Charge, shape and polarity on an acidic strand surface: a minibinder against a YbjN domain-containing protein

The surface that this binder covers is a patch of beta strands and the loops beside them, and it is strongly acidic. Aspartates and glutamates crowd it from several sides. Between them runs a smaller strip of less polar character, with a tryptophan, a valine, a proline and a tyrosine, and only a couple of basic side chains break up the negative charge. The protein is a YbjN domain-containing protein from Hypericibacter, and the binder is a 65-residue minibinder built of three helices. All the structures and binding effects described here came from a computer model; none was measured in a laboratory.

The target sequence: MALFLAGLAPLCPPALAFDAPKGSRLDSALYKPSAELLKSLLNDEHVQSKIDHEGDLEVTFHGNDVAFEGWIVLDKLDDGKIWNLRFTAPVPASEVQGMDQDSLMLFANNWNRDEIAIKLYVDDEGVLQTEHDLAAQFGLNPQEFQENGIRLYESALARLVDHLAEARGGGSGADNGSSGSSNGSSGGSGSSSNSTPPPGNGNEQPQKSTAQPDQGEGI

The starting binder: MNELLKEFRMFVRTKGQKMGPEEFYKLLNHSFDYYYPRLSPEDQADLKAIYEELKERKERRFERL

On the target, the acidic residues were Asp52, Asp56, Glu58, Glu69, Asp123 and Glu131 in the strands, and Glu54, Asp78, Asp124 and Glu125 in the loops. Trp71, Val73, Pro90 and Tyr121 formed the less polar strip, with Lys76 and Arg86 as the basic exceptions. Helix 1 of the starting binder did most of the work. Its Met10 and Phe11 lay against target Trp71, its Lys15 formed salt bridges with target Asp52 and Asp56, and its Arg13 paired with target Glu125. Lys18, in the loop after helix 1, paired with target Glu131. From helix 2, His30, Tyr34 and Tyr35 reached target His53 and Glu54, and from helix 3, Arg57 and Arg61 reached target Glu125 and Asp124.

The first mutant carried three mutations, R9Y, K18R and Y35W, and its predicted binding was reduced. In the parent, binder Arg9 had no lasting contact with the target, Lys18 held its salt bridge to target Glu131, and Tyr35 rested on target His53. The model could not place the mutant reliably against the target, so its new contacts cannot be read. With three changes made together, the loss cannot be assigned to any one of them. The starting design remained the parent.

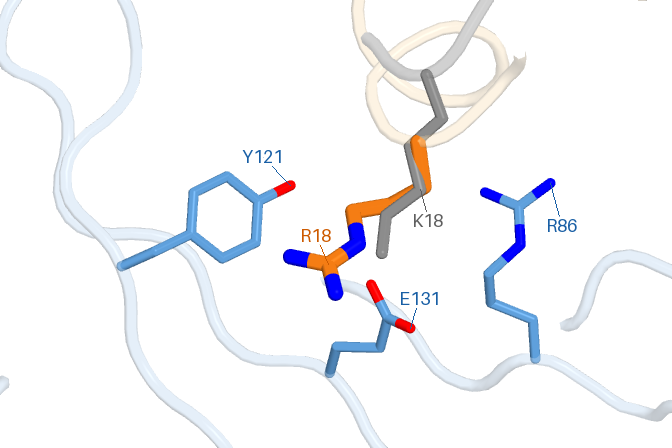
Close-up of K18R, with the old side chain in gray, the new one in orange, and target residues Arg86, Tyr121 and Glu131 in blue. Only one of the repeated predictions is pictured each time, with dashes for its possible hydrogen bonds; the text follows the consensus of the predictions, so the two can differ.

The next mutant had a single mutation on helix 1, R13S, and it was predicted to improve binding. Arg13 had made a salt bridge with target Glu125. Ser13 gave that up but still touched the same glutamate. Nearby, binder Thr14 gained a hydrogen bond to target Gln129, and Lys18 came into contact with target Tyr121. Binder Arg57 also lies near Glu125, so one plausible reading is that a second arginine there was more than the site needed, and a small polar residue fitted better. R13S was carried forward into the new parent.

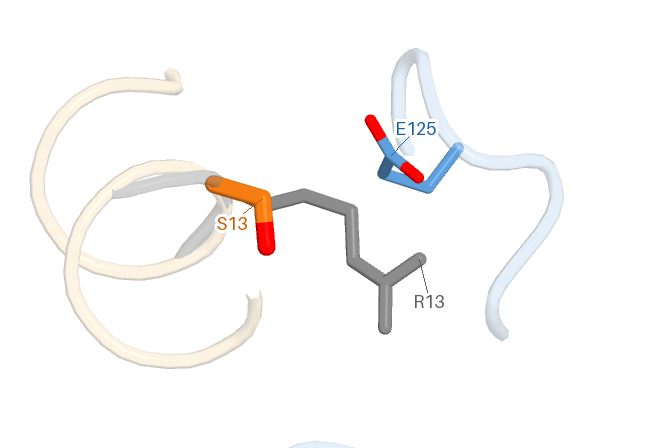
Close-up of R13S beside target Glu125, with the old binder laid onto the new pose.

On helix 3, the mutation R61Y was computed to be unfavorable. Arg61 had formed a salt bridge with target Asp124, while Tyr61 only grazed that residue. The binder also shifted, and Thr14 lost its new hydrogen bond to target Gln129. The simplest inference is one of charge: arginine can pair with an aspartate, and the neutral ring of tyrosine cannot. The parent kept Arg61.

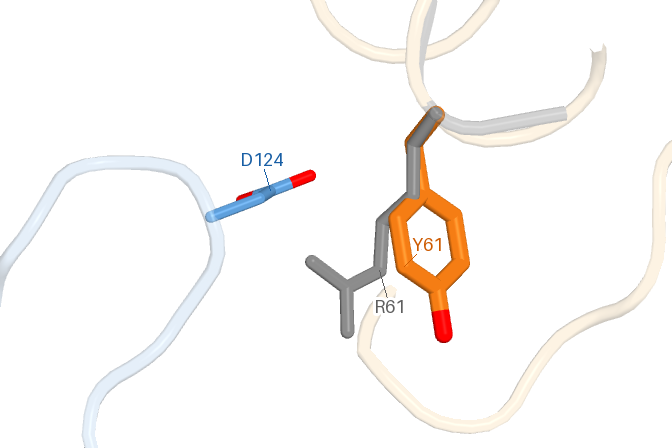
Close-up of R61Y beside target Asp124, with the old binder laid onto the new pose.

Back on helix 1, the mutation was F11R, and predicted binding was improved. Phe11 had been a greasy side chain lying among target Asp52, His53, Glu54 and Trp71. Arg11 kept its contact with His53 and Trp71 and added salt bridges to Asp52 and Glu58. It seems likely that a long, positively charged side chain suited this mixed setting better than a purely nonpolar one, since it could lie along the tryptophan and still answer the acids. F11R joined the parent.

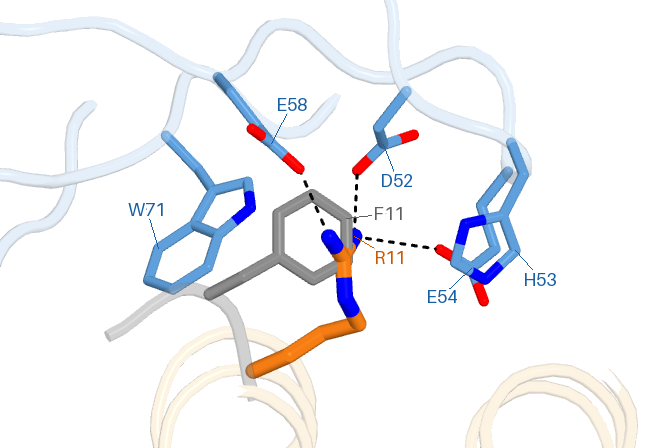
Close-up of F11R among target residues Asp52, His53, Glu54, Glu58 and Trp71.

Another triple mutant followed, with E3L and R9E on helix 1 and L27I on helix 2. Its predicted binding was reduced by a wide margin. By this stage Arg9 of the parent had settled against target Glu125 in a salt bridge, and Glu9 made no lasting contact at all. Leu27 had rested on target Glu54, which Ile27 scarcely reached. Residue 3 touched nothing before or after. The binder shifted, and Gln17 lost a hydrogen bond to the backbone of target Asp124. Reversing the charge at position 9, so close to an acid, is a likely contributor, but the three mutations were not separated. The parent stood.

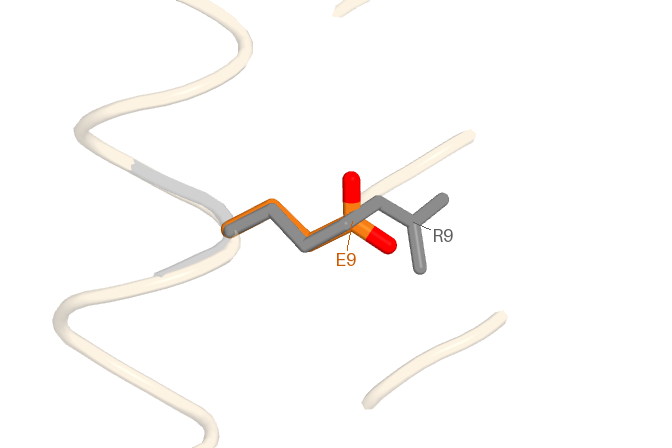
Close-up of R9E, with the old binder laid onto the new pose; no target residue is close enough to be drawn.

K18R then appeared alone, and it was computed to be unfavorable. Lys18 had paired with target Glu131 while touching Arg86 and Tyr121. Arg18 kept the salt bridge and the contact with Arg86, but it lost Tyr121 and came close to target Lys119. The positive charge was conserved, so charge alone does not explain the result; the bulkier arginine may have been penalized for crowding another positive residue. The parent kept its lysine.

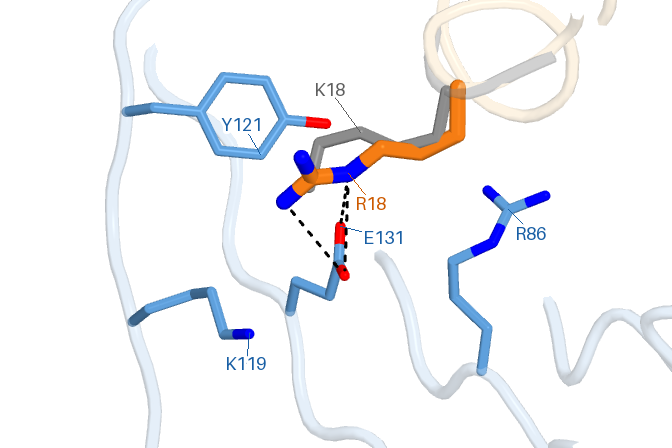
Close-up of K18R beside target residues Arg86, Lys119, Tyr121 and Glu131.

The same position was tested with the opposite charge, as K18E, and this too was predicted to impair binding. Glu18 lost the salt bridge and the contacts with target Arg86 and Tyr121, and it sat close to target Glu131. Two negative charges facing each other would be expected to repel. Ser13 did gain a hydrogen bond to target Glu125, but that evidently did not make up for the loss. Lys18 stayed.

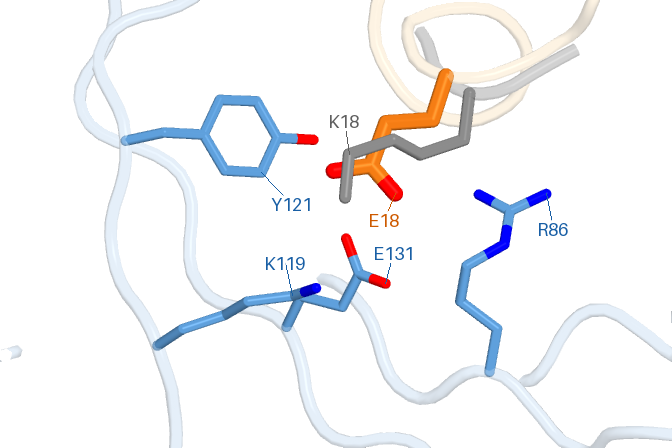
Close-up of K18E beside target residues Arg86, Lys119, Tyr121 and Glu131.

One turn back along helix 1, the mutation Q17I gave reduced predicted binding. Gln17 had touched target Tyr121 and Asp123, and its side chain had made a hydrogen bond to the backbone of Asp124. Ile17 kept only the contact with Tyr121. An isoleucine side chain cannot form hydrogen bonds, which probably matters at a spot with so much polar surface around it. The parent went on with Gln17.

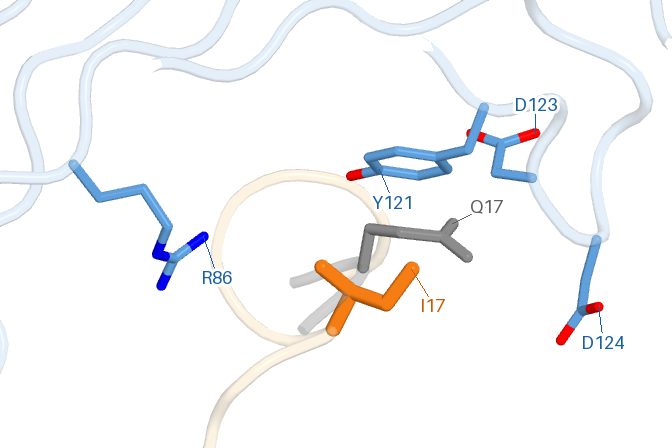
Close-up of Q17I beside target residues Arg86, Tyr121, Asp123 and Asp124.

At the start of helix 2, two neighboring mutations came together, E22N and E23Q, and predicted binding was improved. Glu22 had made no lasting contact, whereas Asn22 formed a hydrogen bond with target Asp78. Glu23 had only brushed target Lys76, and Gln23 lightly touched Lys76, Leu77 and Asp78. Elsewhere, Ser13 gained a hydrogen bond to target Glu125 and Arg57 a salt bridge to Asp124, while Gln17 lost its bond to the backbone of Asp124. Replacing two negative side chains with neutral amides near an aspartate would be expected to ease repulsion, though the share of each mutation is unknown. Both were carried forward.

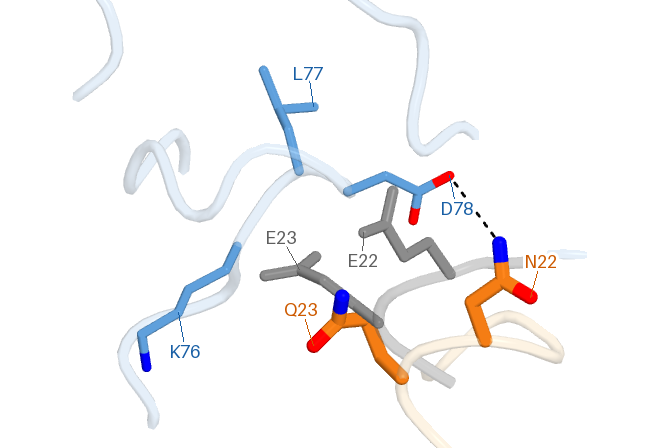
Close-up of E22N and E23Q beside target residues Lys76, Leu77 and Asp78.

Further along helix 2, the mutation S31A left predicted binding essentially unchanged. Ser31 had only skimmed target His53 and Glu54, and Ala31 skimmed Glu54 alone. After a small shift, binder Arg11 and Lys15 each gained a salt bridge with Glu54, while Ser13 and His30 each lost a hydrogen bond. These gains and losses may have cancelled out. The parent was not replaced.

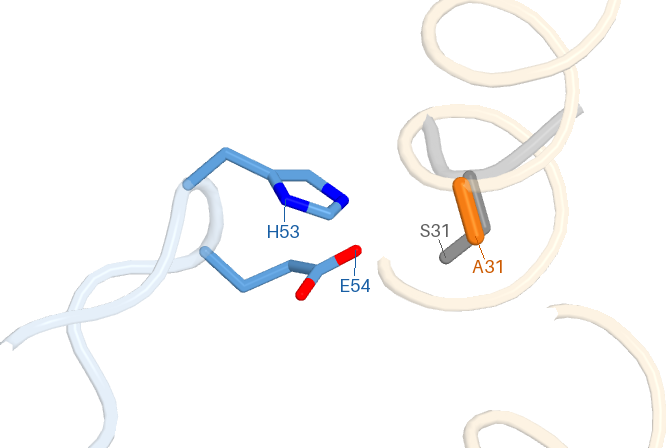
Close-up of S31A beside target residues His53 and Glu54.

The mutation Y34A, also on helix 2, was computed to be unfavorable. Tyr34 had lain against target His53, and Ala34 reached nothing. Met10 picked up a contact with target Pro90 as the binder moved, but Ser13 lost its hydrogen bond to Glu125. The likely cause is the loss of a large aromatic side chain that the small alanine could not replace. Tyr34 was retained.

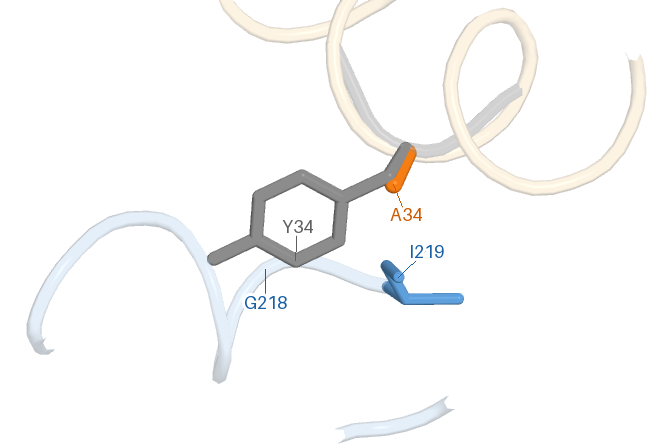
Close-up of Y34A, with target residues Gly218 and Ile219 drawn and the old binder laid onto the new pose.

On helix 1 came T14M, and the predicted effect was again neutral. Thr14 had touched target Trp71 and Thr88 and made a hydrogen bond to Gln129. Met14 spread over Trp71, Ala89, Pro90 and Gln129, and the backbone at this position formed a hydrogen bond to target Arg86. A larger nonpolar contact seems to have been traded for a polar one, with no net gain. The parent kept Thr14.

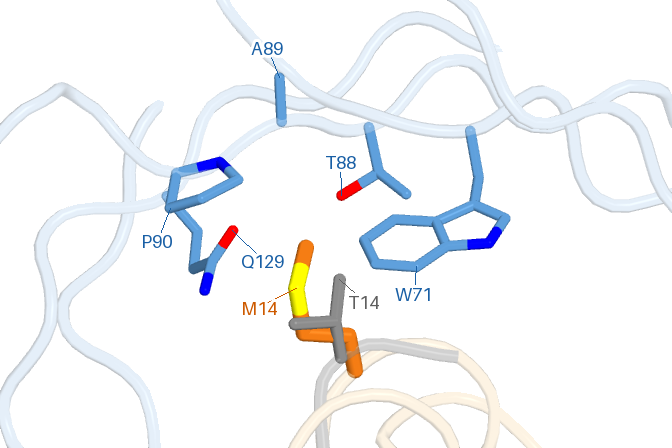
Close-up of T14M beside target residues Trp71, Thr88, Ala89, Pro90 and Gln129.

Next door, the mutation K15E was predicted to impair binding severely. Lys15 had formed salt bridges with target Asp52 and Asp56 and also lay against Trp71 and Val73. Glu15 kept no lasting contact, and the binder took up a different pose altogether. A negative charge placed among these acids would be expected to be driven away from them. Lys15 stayed in the parent.

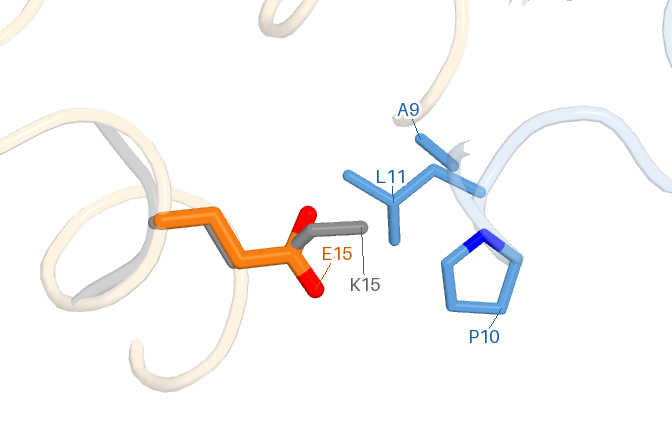
Close-up of K15E, with target residues Ala9, Pro10 and Leu11 drawn and the old binder laid onto the new pose.

A double mutant, M10L with K18A, also showed a large drop in predicted binding. Leu10 kept the contact with target Trp71 and added one with Pro90, so its contacts give no sign of harm. Ala18 kept only Arg86, losing Tyr121 and both the contact and the salt bridge with Glu131. The missing positive charge at position 18 is the more likely culprit, but the pair was never split. The parent remained as it was.

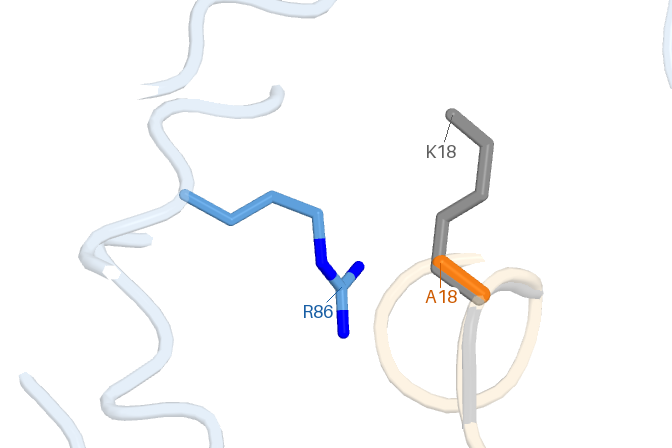
Close-up of K18A beside target Arg86, with the old binder laid onto the new pose.

Then came another triple mutant: M10K on helix 1, Y35H on helix 2 and K48E on helix 3. Its predicted binding was improved. Met10 had rested on target Trp71. Lys10 kept that contact, added Pro90, and made a hydrogen bond to the backbone of Glu69. Tyr35 had only skimmed His53, and His35 had no lasting contact; residue 48 touched nothing in either form. Arg11 and Lys15 also gained salt bridges with target Glu54. Lys10 is the only one of the three new side chains with a visible role, which makes it the likeliest source of the gain, but this was not tested separately. All three mutations entered the parent.

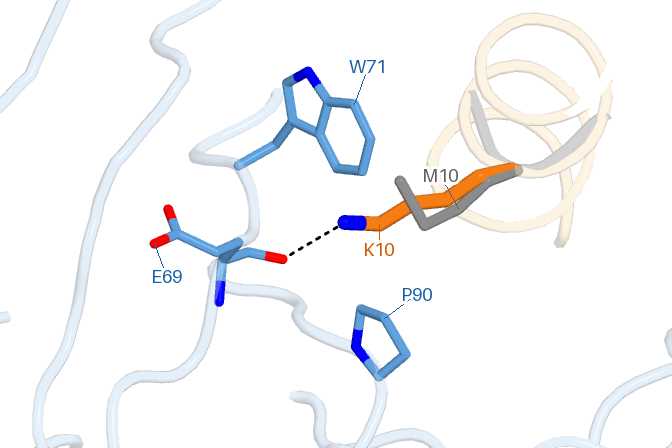
Close-up of M10K beside target residues Glu69, Trp71 and Pro90, with the old binder laid onto the new pose.

L27I, seen before in a triple mutant, was then tried alone, and predicted binding was reduced. Both Leu27 and Ile27 lay against target Glu54. Gln17 regained its hydrogen bond to the backbone of Asp124, while Asn22 lost contact with Asp78. These contacts do not clearly explain the result, since the direct one was preserved. The parent kept Leu27.

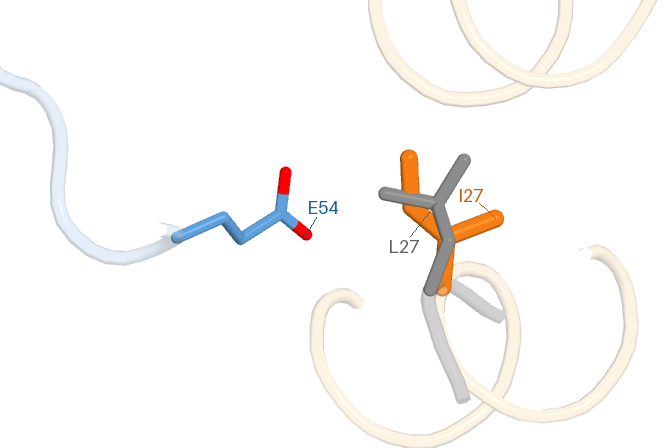
Close-up of L27I beside target Glu54.

That left the parent carrying M10K, F11R, R13S, E22N, E23Q, Y35H and K48E as the best design overall, with predicted binding far better than that of the starting binder.

The best design: MNELLKEFRKRVSTKGQKMGPNQFYKLLNHSFDYHYPRLSPEDQADLEAIYEELKERKERRFERL

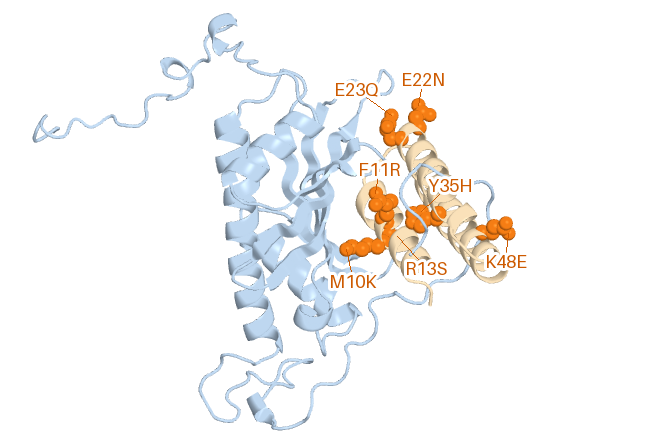
The whole complex, with the target in pale blue, the binder in pale orange, and the side chains that differ from the start shown as orange spheres.

What does this target want from a binder? The predictions favor positive charge on helix 1, placed where it can meet the acids. Position 15 should be lysine rather than glutamate, and position 11 did better with arginine than with phenylalanine. Long side chains at both can pair with acids while lying along Trp71. Arg9 and Arg61 appear to serve Glu125 and Asp124 in the same way, although the evidence at position 9 comes only from combined mutations. Lysine at position 10 looks promising, with the same caution.

More positive charge is not always better, however. Serine was favored over arginine at position 13, and at position 18 lysine was favored over both arginine and glutamate. Polar side chains suit the edges: glutamine at 17 rather than isoleucine, and, as a pair, asparagine at 22 and glutamine at 23. On helix 2, the predictions favor tyrosine at 34 over alanine, and leucine at 27 over isoleucine, while positions 14 and 31 tolerated the one change tried at each. Above all, the models advise against placing negative charge next to the target's acids. Binder Glu7 and Glu53 still sit close to Glu58 and Glu125, and since neither was varied, they remain open questions.